Biochemist: The starting design is a 71-residue minibinder: LEEAERIAEREIRQLRRRGHHRAARLAEREVRRALREMRRRRRRRHSRREEIEARIHVLTLVVVAALLANN

Its target is an HdeA/HdeB family protein from Rhodobacterales: MRVLAMIAVIGMTASGSVAQDVDKCALTETWFNAAVQARLDGDTIGTVRRALRKDMDRTAAEQLAEFVFALPEEALTPEVAKAARTQCEAL

The two are predicted to dock like this:
Amino acid sequence: MRVLAMIAVIGMTASGSVAQDVDKCALTETWFNAAVQARLDGDTIGTVRRALRKDMDRTAAEQLAEFVFALPEEALTPEVAKAARTQCEAL
Amino acid sequence: LEEAERIAEREIRQLRRRGHHRAARLAEREVRRALREMRRRRRRRHSRREEIEARIHVLTLVVVAALLANN
């Protein structure tokens, strides 16, 4: 009696879980963290918008940069990017 | 929460001005839902971290909606 005969069940577990949408939400975390770090490094909002536009639409880049530069300094932590990822996954 | 709501409405308005109507509708719906939950939680606990998290939460929804609308 071998549990190995039930290995076929493993195939059904991974199909839905390996969704490509995880990649988008990981990118979202990266984007938010990069914008936060750039502000901490003293970059201007214009520099941040320009850097973000390499990887996203102009409107999205503008809104992310404006959001980060409107944050109080005490909020400039990695928790911002983690929250963004969590919200992305819930959508 | 009042400040978070004001900022989110401003950003949603910008999405509409740029023609991103799907993103604006998604962001508006999700921000409304999130604000309702935060008002319920705020009555039980009152902290400055919660205020910062609320602002981050609603604006993140706007940015994510913009990203998803662009595919």
């Amino acid at each position: 009696m071998r549990v190995l005969a039930m290995i076929a069940v493993i195939g059904m577990t991974a199909s839905g879980s390996v969704a490509q949408d995880v990649d988008k939400c990981a990118l979202t975390e990266t984007w938010f963290n990069a914008a936060v770090q750039a502000r901490l490094d003293g970059d201007t909002i214009g520099t941040v918008r320009r850097a973000l536009r390499k990887d996203m639409d102009r409107t999205a880049a503008e809104q992310l940069a404006e959001f980060v530069f409107a944050l109080p300094e005490e909020a400039l932590t990695p928790e911002v990017a983690k929250a963004a990822r969590t919200q992305c996954e819930a959508l | 929460l009042e400040e978070a709501e004001r900022i989110a409405e401003r950003e949603i308005r910008q999405l509409r001005r740029r023609g991103h109507h799907r993103a604006a509708r998604l962001a508006e719906r999700e921000v409304r839902r999130a604000l309702r939950e935060m008002r319920r939680r705020r009555r039980r606990r009152h902290s400055r971290r919660e205020e910062i998290e609320a602002r981050i939460h609603v604006l993140t929804l706007v940015v994510v909606a913009a990203l998803l609308a662009n595919n």

How does the binder sit?

Structural biologist: All structures and binding outcomes here are predictions, with no measurements behind them. The binder's third helix lays I56, L59, T60, V63, V64 and L67 along a largely hydrophobic target surface that includes F32, M56, L64, F67 and C88. Binder H57 and L61 meet target Q87, while binder E11, R18 and H20 make polar contacts around target T59, E62 and Q63. This design is our first baseline.

Biochemist: Do the binder replacements H57F and L67T give better affinity?

Structural biologist: No, predicted affinity is poorer. H57 hydrogen-bonds to target Q87, and L67 rests against target M56 and A60. Phenylalanine cannot make that side-chain bond and threonine is less hydrophobic, but the variant has no reliable placement, and neither replacement can be singled out.

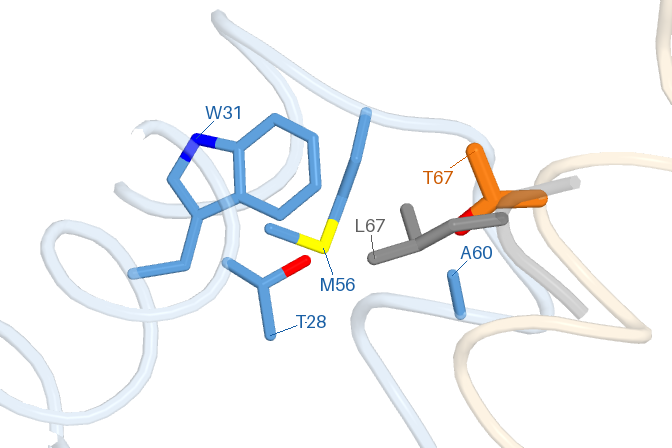
L67T near target T28, W31, M56 and A60, with the old side chain gray, the new one orange and target residues blue. Here and below, any dashes link polar atoms that lie close in one sampled model; the text counts only contacts that most of the models share.

Biochemist: Does L61A leave binding intact?

Structural biologist: No, it impairs predicted binding. L61 lies against target Q87 and shares a backbone hydrogen bond with it. Alanine may offer too little surface, though its placement is uncertain.

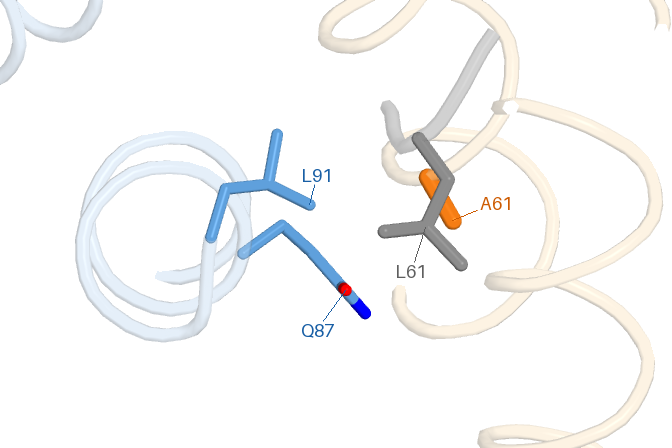
L61A beside target Q87 and L91.

Biochemist: Should I expect V63I with L67I to boost binding?

Structural biologist: Yes, a large boost is predicted. I63 keeps valine's contacts with target F32, Q63 and L64 and also reaches target F67. Binder position 67 moves from target M56 and A60 to W31. The isoleucines plausibly fit this aromatic surface better, and both enter the baseline.

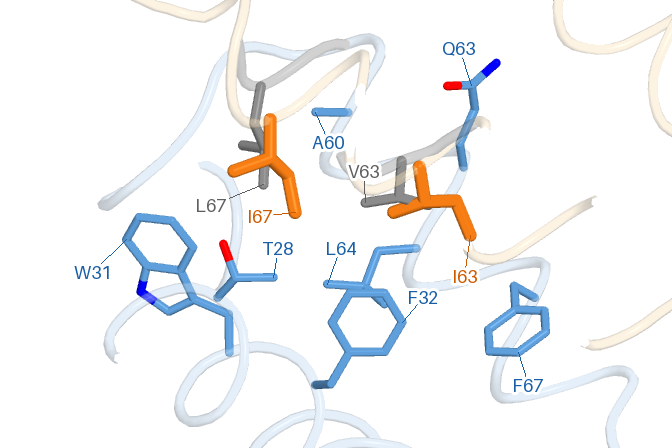
V63I and L67I among target W31, F32, L64 and F67.

Biochemist: Does H57E raise, lower or preserve binding?

Structural biologist: It roughly preserves predicted binding. Histidine's hydrogen bond and packing with target Q87 give way to a backbone hydrogen bond, which may compensate. The baseline keeps H57.

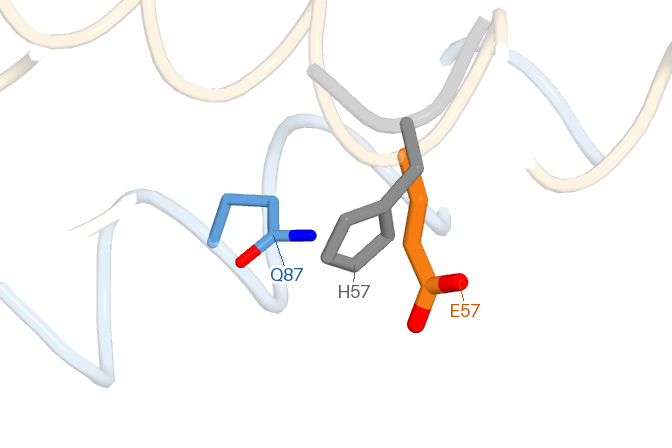
H57E beside target Q87.

Biochemist: Would you expect L68M to destabilise the complex?

Structural biologist: Yes, the modelled complex is less stable. Both side chains touch target K24, C88 and L91, so the contacts don't explain it. Methionine's greater flexibility may carry a cost.

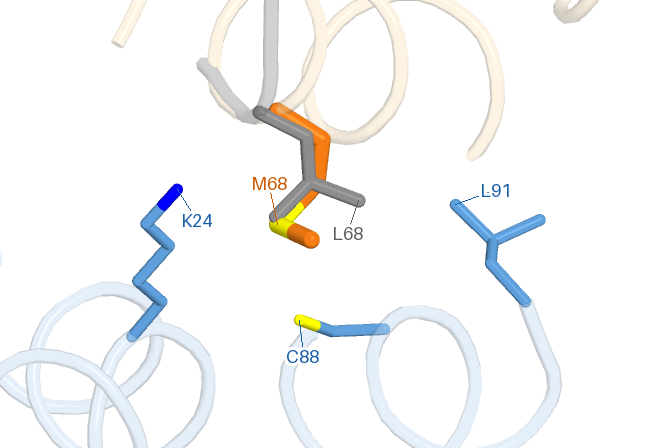
L68M with target K24, C88 and L91.

Biochemist: Do I52L and V62N improve on the baseline's affinity?

Structural biologist: No, predicted affinity is far poorer, with no dependable binding arrangement. In the baseline, I52 leans on target P72 and V62 grazes target Q63. Asparagine may weaken the helix, but this round cannot separate the replacements.

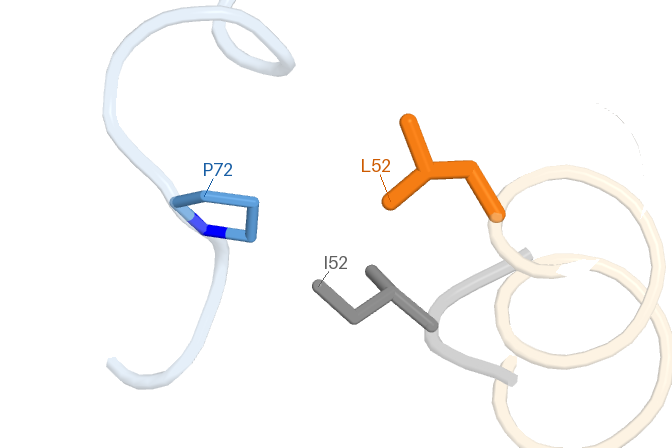
I52L near target P72, with the variant laid onto the earlier design's pose.

Biochemist: Does binding survive T60M with I67Y intact?

Structural biologist: No, predicted binding is badly impaired. T60 nestles against target F32, A84 and Q87, and I67 against target W31. Either larger side chain could crowd the interface, although the new contacts are uncertain.

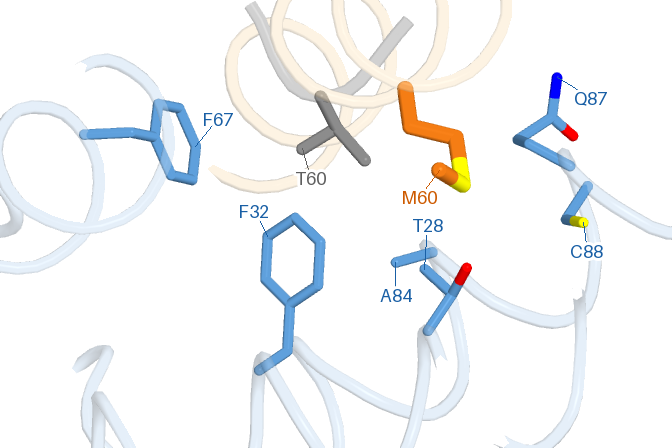
T60M among target F32, F67, A84 and Q87.

Biochemist: Should I expect a boost from R10H?

Structural biologist: No, expect a steep decline. Neither residue holds a lasting contact with the target. The binder shifts position, for reasons the contacts don't reveal.

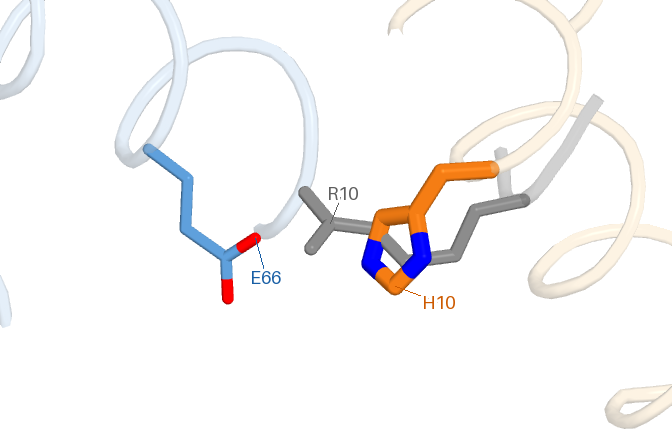
R10H near target E66.

Biochemist: Is binding raised, lowered or preserved by H57R?

Structural biologist: It is greatly lowered in the prediction. Histidine hydrogen-bonds to target Q87, whereas arginine only brushes it, and hydrogen bonds elsewhere to target D57, Q63 and Q87 disappear. Since glutamate is tolerated, arginine's length or positive charge may be responsible.

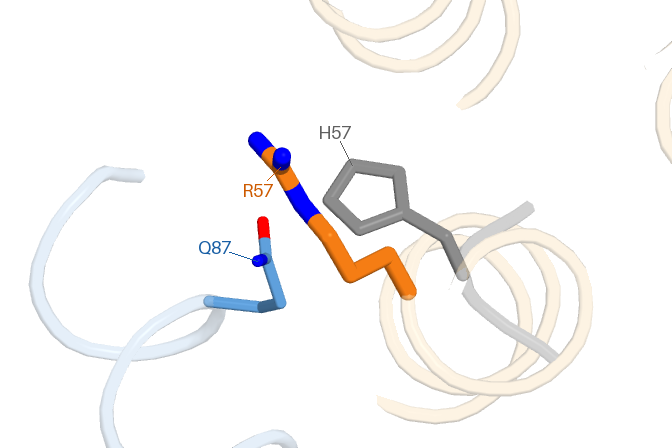
H57R beside target Q87.

Biochemist: Would R10N with I52Y destabilise the complex?

Structural biologist: Yes, destabilisation is predicted. Binder position 10 still has no stable partner, and tyrosine keeps isoleucine's contact with target P72. Elsewhere, binder L15 gains target T59, but contacts with target D57, L71 and A84 are lost. That suggests altered seating, which either replacement could cause.

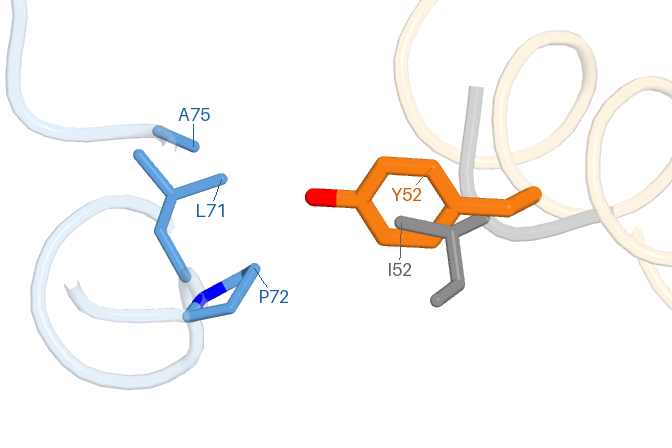
I52Y near target L71, P72 and A75.

Biochemist: Does I67L give better affinity than the baseline?

Structural biologist: No, computed affinity is far poorer. Leucine touches target T28, M56 and A60 as well as isoleucine's partner W31, but binder H20 loses target D57 and binder V64 loses target F32. This reversal isolates I67 as important, perhaps because its shape lets the rest of the interface settle. Touching more residues need not mean fitting better.

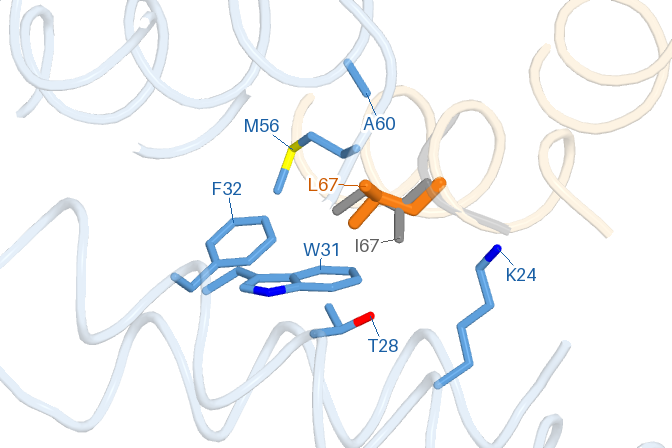
I67L among target T28, W31, M56 and A60.

Biochemist: Does L61Y leave binding intact?

Structural biologist: No, it severely impairs modelled binding, and no trustworthy arrangement replaces leucine's contact with target Q87. With alanine also disfavored, this position seems to prefer a medium-sized aliphatic side chain.

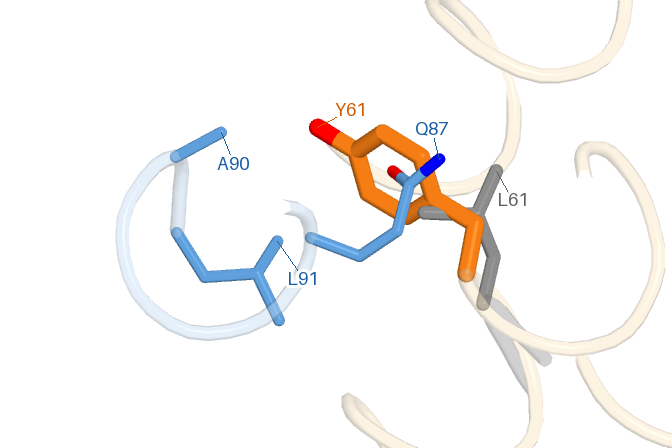
L61Y near target Q87, A90 and L91.

Biochemist: Are V62Y and I63T likely to boost binding?

Structural biologist: No, expect a large decline. V62 only skims the target, while I63 sits among target F32, L64 and F67. A polar threonine probably suits that patch poorly, but the variant's position is unresolved and the tyrosine may contribute.

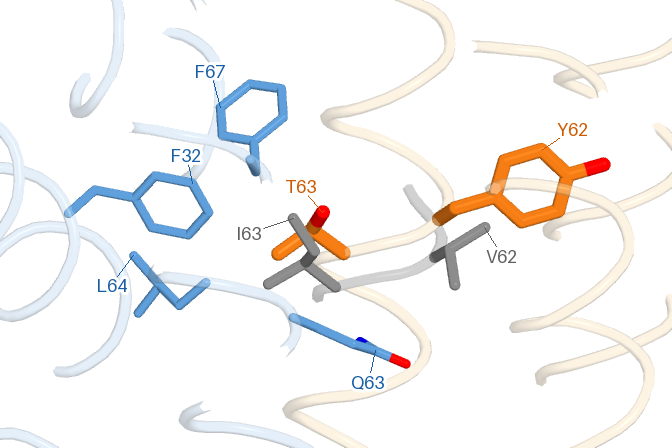
I63T and V62Y with target F32, Q63, L64 and F67.

Biochemist: Does I63Y raise, lower or preserve binding?

Structural biologist: It sharply lowers predicted binding and leaves the docking uncertain. Tyrosine may be too bulky, or its hydroxyl too polar, for isoleucine's place against target F32, L64 and F67.

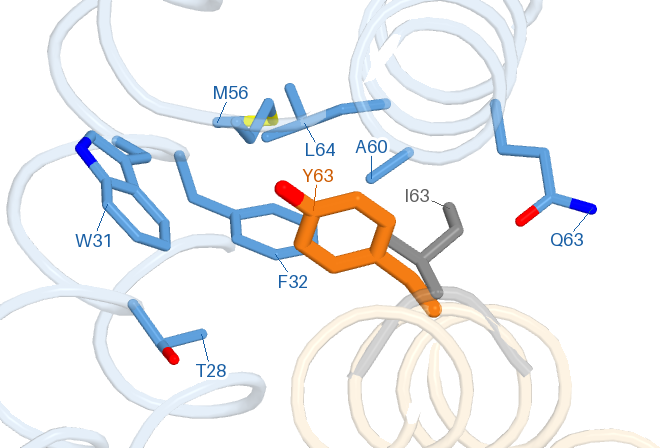
I63Y among target W31, F32, Q63 and L64.

Biochemist: Would you expect T60G to destabilise the complex?

Structural biologist: Yes, I expect lower stability. Threonine's packing against target F32, A84 and Q87 dwindles to a faint touch on Q87, although binder V64 gains target L91. Glycine probably leaves a gap and may loosen the helix.

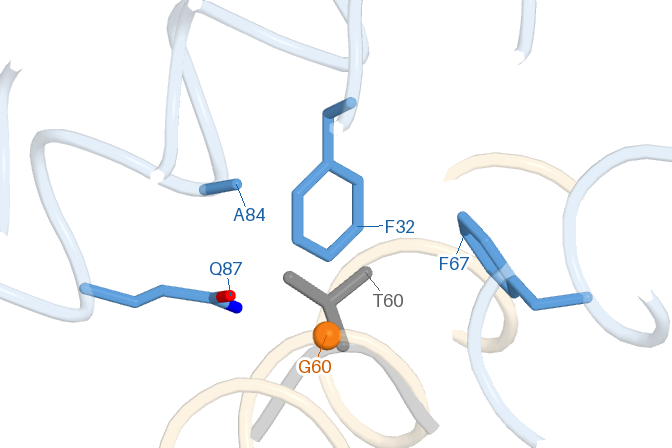
T60G near target F32, F67, A84 and Q87.

Biochemist: Do H20R and V64W give better affinity?

Structural biologist: No, predicted affinity is much poorer. H20 hydrogen-bonds to target D57 and touches target T59, while V64 fits against target F32, A84 and C88. Tryptophan could overfill that space, but the variant cannot be placed reliably and arginine's share is unknown.

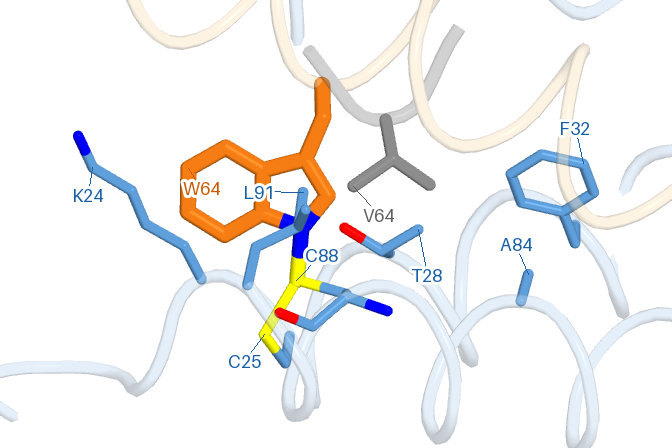
V64W among target F32, A84, C88 and L91.

Biochemist: Does L1M leave binding intact?

Structural biologist: No, computed binding suffers greatly, and no convincing complex emerges. L1 has no persistent target contact, so the interface offers no explanation.

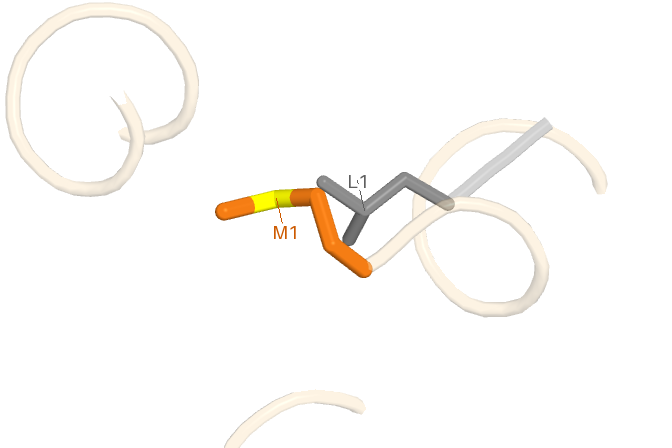
L1M, with no target residue close enough to be drawn.

Biochemist: Should I expect E11M to boost binding?

Structural biologist: Yes, a large boost is predicted. Methionine gives up glutamate's side-chain hydrogen bond to target Q63 but keeps the backbone bond and packing. It also removes a negative charge near target E66, plausibly relieving repulsion. Binder Q14 now touches target T59 and hydrogen-bonds to target Q63, and binder R48 forms a salt bridge with target E74, though some contacts with target Q87 go. M11 joins the baseline.

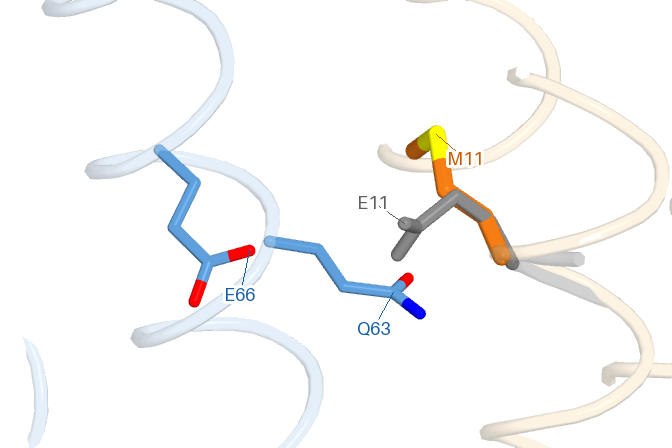
E11M beside target Q63 and E66.

Biochemist: Which design comes out best overall?

Structural biologist: The one carrying E11M, V63I and L67I, which has a confidently modelled interface and is predicted to bind far better than the start: LEEAERIAERMIRQLRRRGHHRAARLAEREVRRALREMRRRRRRRHSRREEIEARIHVLTLVIVAAILANN

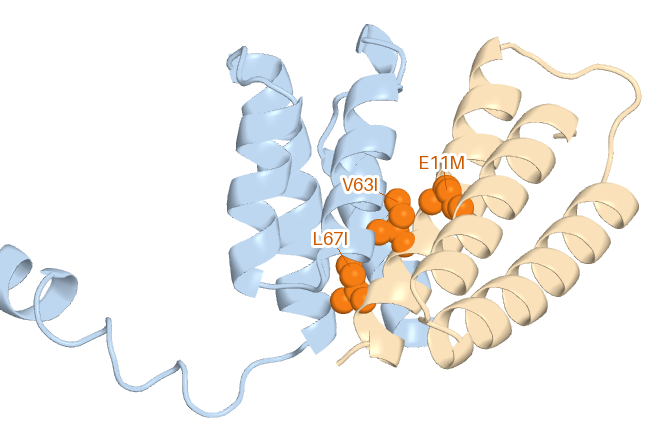
The final complex, with the target pale blue, the binder pale orange and the side chains changed by E11M, V63I and L67I as orange spheres.

Biochemist: So what does this target want from a binder?

Structural biologist: The predictions favor a helix of closely fitted, mostly aliphatic side chains. At its center, binder I63 meets target F32, L64 and F67, binder I67 meets target W31 and M56, and the binder's compact T60 and V64 cover target F32 and A84. Leucine is preferred to the alternatives tried at binder positions 61 and 68, near target L91, and histidine or glutamate suits position 57, facing target Q87.

At the rim, they favor uncharged methionine at binder position 11, near target E66. The best design also pairs binder Q14, R18, H20 and R48 with target Q63, E62, D57 and E74, respectively.

They disfavor tyrosine at binder positions 61 and 63, alanine at 61, glycine at 60, arginine at 57 and leucine at 67. Extra bulk at 60, 64 or 67 is suspect too, though it appears only in paired replacements. Even binder positions 1 and 10, which lack steady contacts, cannot be assumed free to change.